The binder covers a mostly helical surface of the uncharacterized 9.5 kDa protein in the HE65-PK2 intergenic region of Autographa californica nuclear polyhedrosis virus. That surface mixes nonpolar patches with polar and charged side chains.

Target sequence: MSILKVVEACNLAHTFLKLGYLFRAKTCLDIALDNLELLRRKTNIKEVAVMLNKKTTECLQLKRKIDKKIAQRVLIKIYTIK

Starting minibinder, 74 residues: EEEEEEEEEEEKVRKLRRLMRRTMRKAMRKARKVRRKIVRSGLMDKKTAKIIVEVPLMFKMDAANKSLQDAFLQ

The binder's first helix forms salt bridges with target E8 and R24, while its second lies against target V7, V48, M51 and their neighbors. Every structure and binding effect here is computed, not measured. Each design mutates the incumbent, the best binder so far.

Problem: What does F59L do to the starting design?

Solution: Predicted binding is weaker, and F59 stays. In the second helix, phenylalanine rests against target M51, K54 and K55. Leucine trades target K54 for I3, and binder R17 loses its salt bridge to target E8. The smaller side chain may seat this particular binder less snugly.

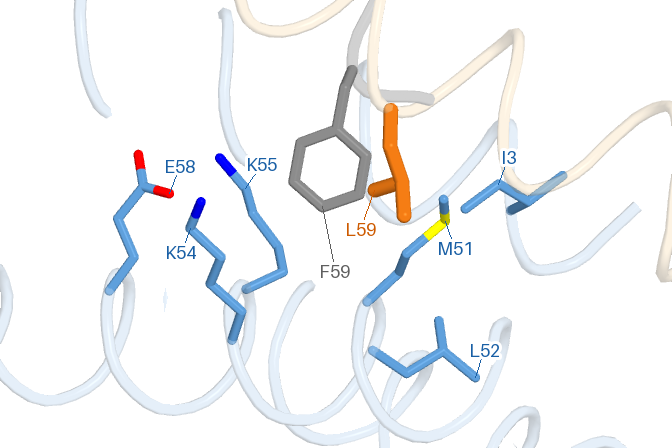
F59L is shown with the old side chain in gray, the new in orange, and target residues including I3, M51, K54 and K55 in blue. In every panel, a dashed line is a polar contact in that particular model; the discussion ignores those that don't recur across predictions.

Problem: How does F59M fare at the same position?

Solution: It is predicted to bind far worse and is dropped. No reliable bound arrangement emerges, so contacts cannot explain why flexible methionine fails to replace the ring.

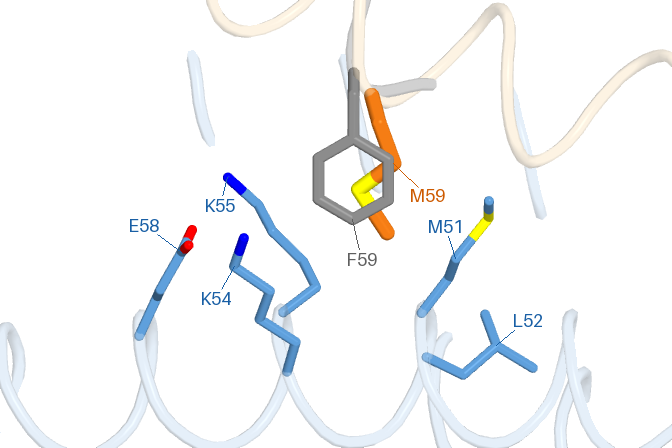
F59M appears beside target M51, L52, K54, K55 and E58.

Problem: What follows from E4I+D62I?

Solution: The pair is computed to be strongly unfavorable and is not kept. Binder E4, in the first helix, has no stable partner, while D62, in the second, forms a salt bridge with target K55. With both acids replaced, the binder's placement is uncertain, and neither mutation can be blamed alone.

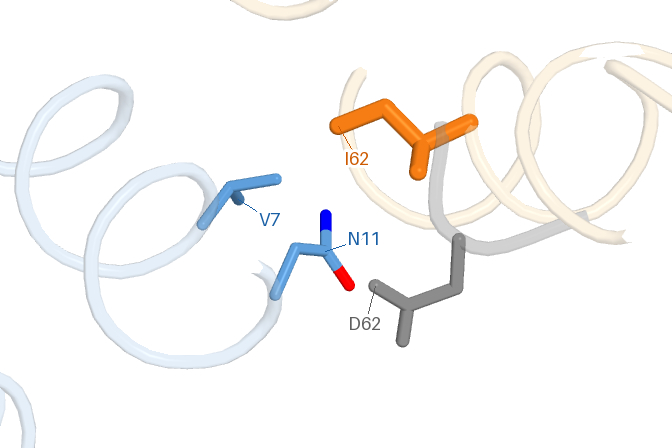
D62I is shown near target V7 and N11, with the old binder laid onto the new pose.

Problem: What about I51Y+V55R+P56M+D62I, all in the second helix?

Solution: The modelled interaction gets much weaker, with no trustworthy pose, and the incumbent stands. Binder V55 normally nestles among target I3, V48, M51 and L52, with binder I51 and P56 packing nearby. Burying arginine there could be costly, though the four mutations cannot be separated.

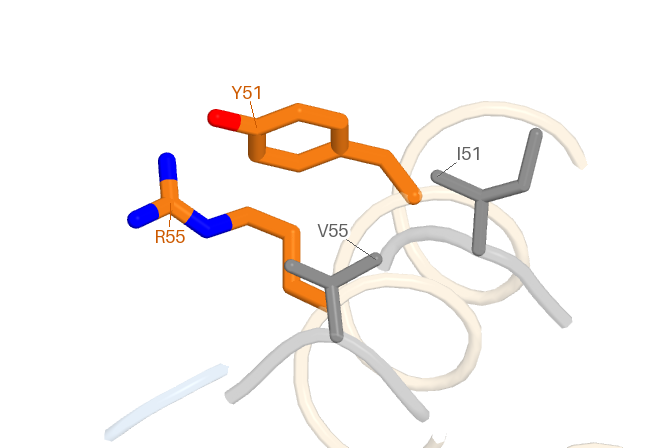
V55R and I51Y are shown with the old binder laid onto the new pose and no target residue close enough to draw.

Problem: How does E9D+I51M+F59P+M61I compare?

Solution: Predicted binding is far weaker, and the set is discarded. Originally, binder E9 hydrogen-bonds to target Y21 and the other three supply nonpolar packing; their new contacts cannot be assigned reliably. Proline disrupting the second helix is a plausible but unproven cause.

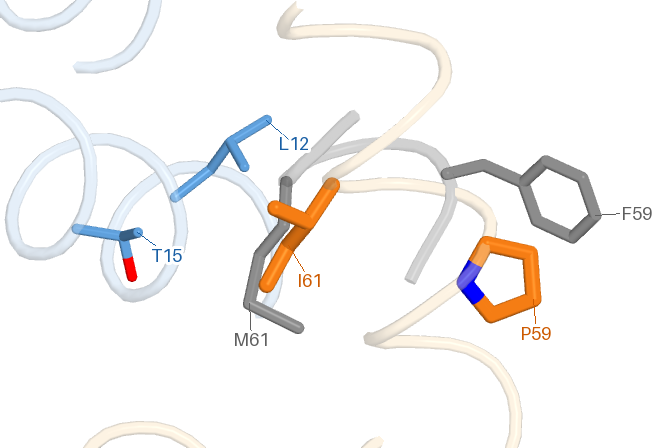
M61I and F59P appear with target L12 and T15, the old binder overlaid on the new pose.

Problem: What is the effect of K47Q+Q69T?

Solution: Predicted binding is about the same, so the incumbent remains. Binder position 47 loses only a glancing contact with target K42. Late in the second helix, Q69 hydrogen-bonds to target T15 and the N11 backbone, whereas threonine leans on target H14 and T15. Those bonds may be dispensable, or offset by a new one from binder D70 to target H14.

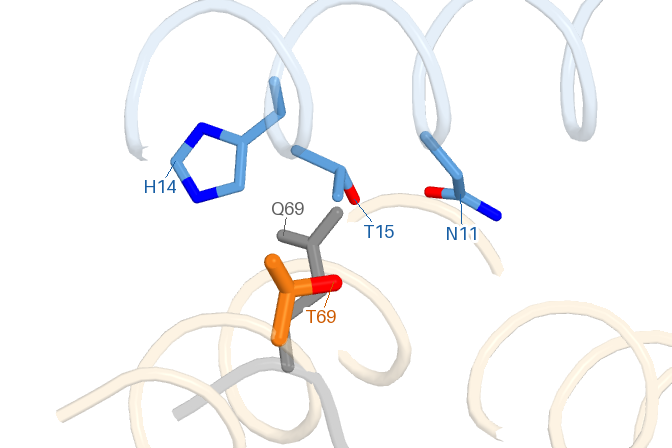
Q69T is shown beside target N11, H14 and T15.

Problem: What happens with L43K+D70E?

Solution: The pair is computed to be roughly neutral and is left behind. Binder loop position 43 has no lasting target contact either way. The longer glutamate loses D70's salt bridge to target K18, suggesting that this bridge contributes little.

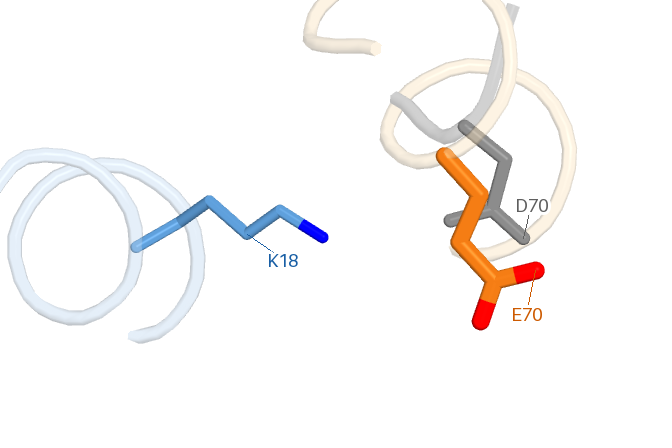
D70E is shown with target K18.

Problem: Where does T48R+D62I lead?

Solution: This design is predicted to bind slightly better and becomes the incumbent. In the second helix, R48 settles against target I45, which threonine only grazes. I62 gives up the salt bridge to target K55, but removes a repulsion with target E58 and packs against target V7 and C10, plausibly a better chemical match. Since D62I also occurs in two designs with far weaker predicted binding, its companions appear to matter.

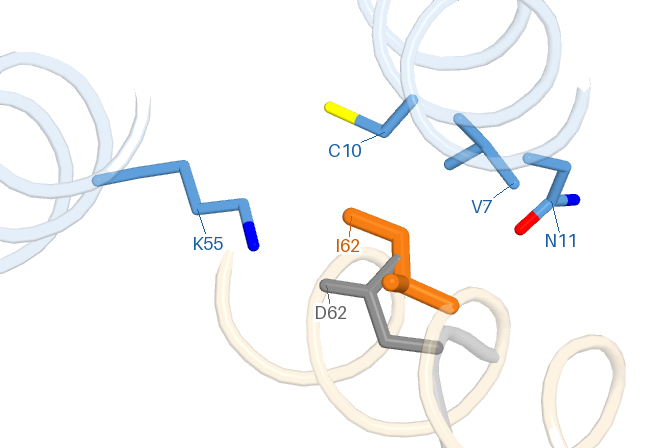
D62I is shown among target V7, C10, N11 and K55.

Problem: What does Q69A do to this incumbent?

Solution: The modelled interaction gets much stronger, and A69 is carried forward. Alanine abandons glutamine's hydrogen bonds to target N11 and T15 and only brushes target H14 and T15. Meanwhile, binder N65 and the backbone of I62 gain hydrogen bonds to target N11. A very small side chain may let the helix settle in a way that glutamine, or the branched threonine tried on the starting design, does not.

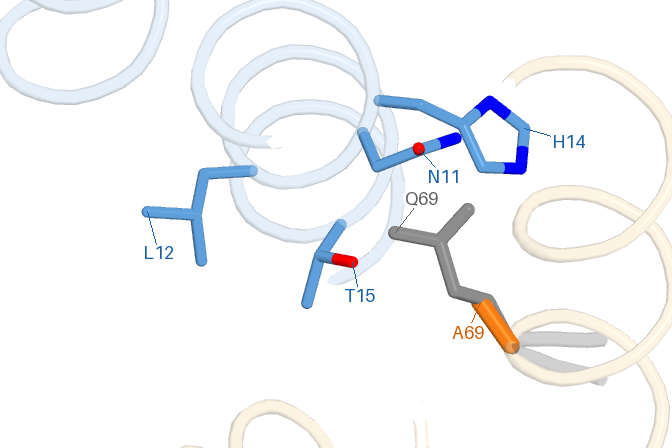
Q69A appears beside target N11, L12, H14 and T15.

Problem: How does E9D+I51M+F59L+A64T fare?

Solution: Predicted binding is slightly stronger, and all four mutations are kept. Their partners are unchanged: binder D9 meets target L19 and Y21, binder M51 meets target T43 and V48, binder L59 meets target M51 and K55, and position 64 still has none. Binder E6 gains a salt bridge to target R24, which may help. No single mutation earns the credit, but F59L, computed to be unfavorable alone, is tolerated in this setting.

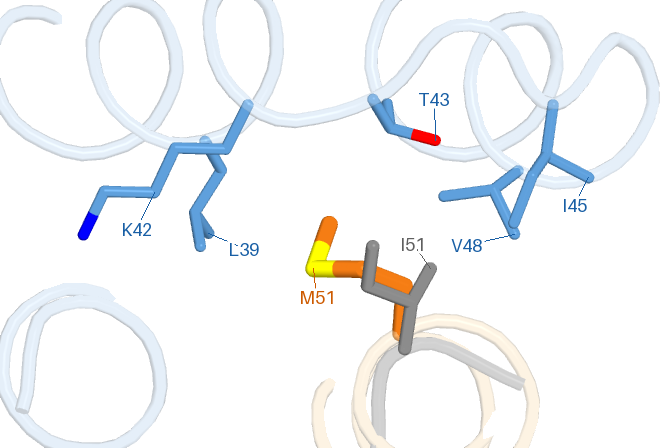
I51M is shown with target L39, K42, T43, I45 and V48.

Problem: What comes of M20Q, in the first helix?

Solution: The modelled interaction is essentially unchanged, and M20 stays. Polar glutamine, similar in length to methionine, lies against the same target residue, N11. Binder E10 loses its salt bridge to target R24 with no evident net cost.

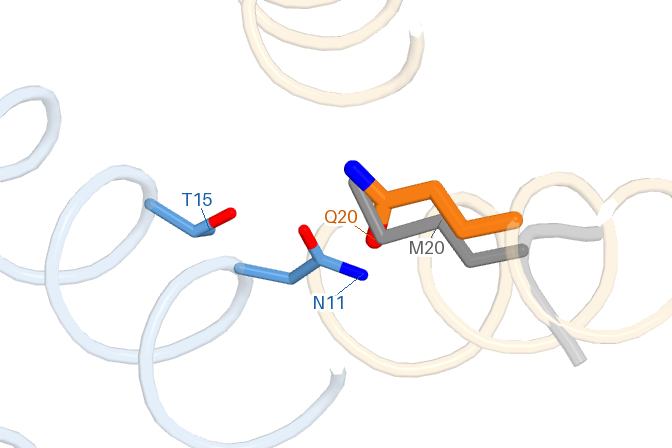
M20Q is shown near target N11 and T15.

Problem: And K66R, in the second helix?

Solution: It is predicted to bind about equally well, so K66 remains. Both positive side chains rest on target H14. Arginine also approaches the like charge of target K55, without an apparent penalty.

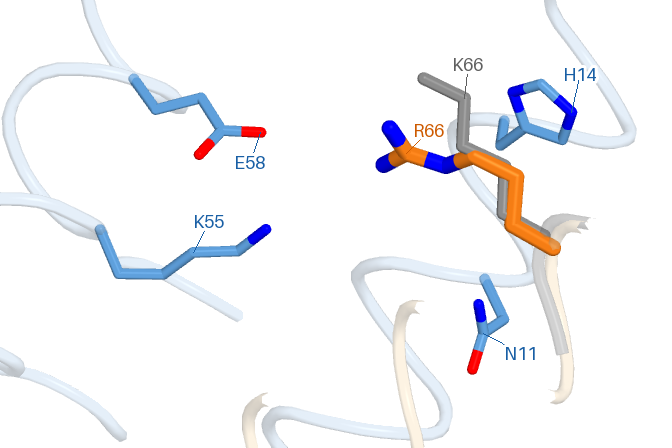
K66R appears with target N11, H14, K55 and E58.

Problem: What results from E6W+I62S?

Solution: The pair is computed to be unfavorable and is rejected. Early in the first helix, tryptophan spreads over target F16, Y21 and R24 but forfeits E6's salt bridge. Serine keeps contact with target V7 and hydrogen-bonds to target K55, yet loses the packing against target C10 and the backbone bond to target N11. Either mutation could be responsible.

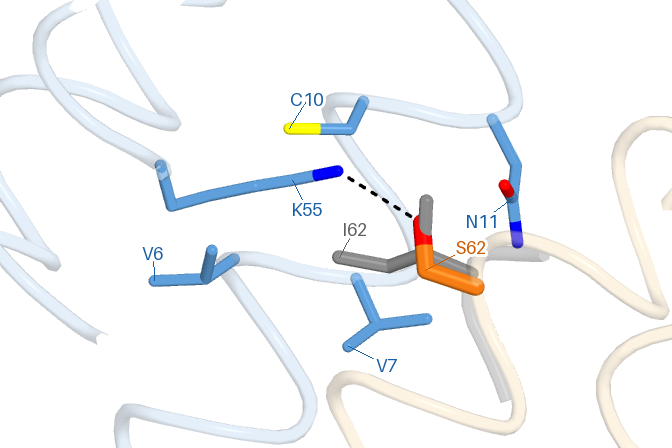
I62S is shown among target V6, V7, C10, N11 and K55.

Problem: How does E6N+K30I+I62L+F72V compare?

Solution: It is predicted to bind worse, and the incumbent holds. Binder N6 loses the salt bridge to target R24 and scarcely reaches target Y21. L62 still packs against target V7, C10 and K55 but lacks the backbone bond to target N11. Binder positions 30 and 72 have no stable partners before or after. The losses at target R24 and N11 echo the previous design, making them plausible causes, though neither is isolated.

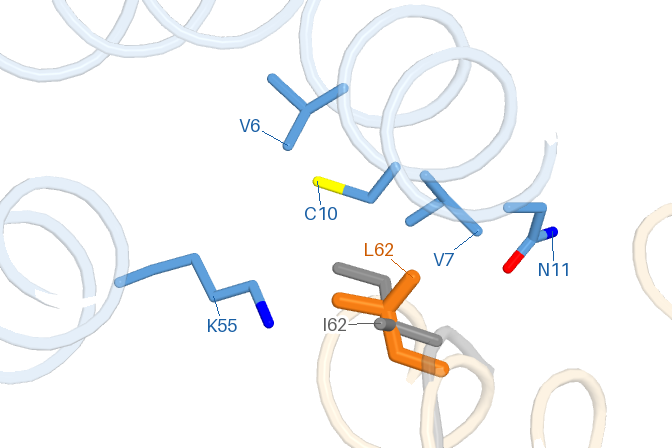
I62L is shown among target V6, V7, C10, N11 and K55.

The best design overall carries E9D+T48R+I51M+F59L+D62I+A64T+Q69A and is predicted to bind far better than the start, with a confidently modelled interface.

Final sequence: EEEEEEEEDEEKVRKLRRLMRRTMRKAMRKARKVRRKIVRSGLMDKKRAKMIVEVPLMLKMIATNKSLADAFLQ

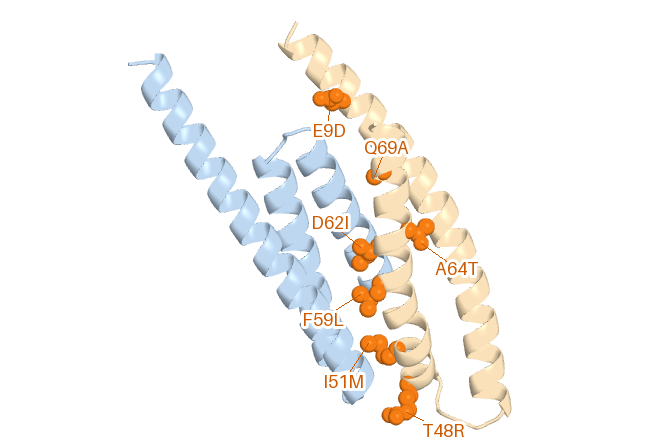
The whole final complex shows the target in pale blue, the binder in pale orange, and side chains that differ from the start as orange spheres.

Against this target, the predictions favor a nonpolar core: binder M24, M28, M58, M61 and I62 cover the target stretch from I3 to C10, while binder M51, I52, V55, P56 and L59 cover the stretch from T43 to K55. The clearest preference is for small alanine at binder position 69, accompanied by hydrogen bonds from N65 and the I62 backbone to target N11. Isoleucine at 62 and an acid at 6, facing target R24, are supported only by combined mutations. Binder R17 and R21 complement target E8, although neither is varied.

The predictions tolerate the swaps tried at binder positions 20, 66 and 70, whereas leucine at 59 depends on its setting. They argue against methionine at 59 and, less certainly, against proline there, arginine at 55, and giving up both the salt bridges to target R24 and the backbone bond to target N11.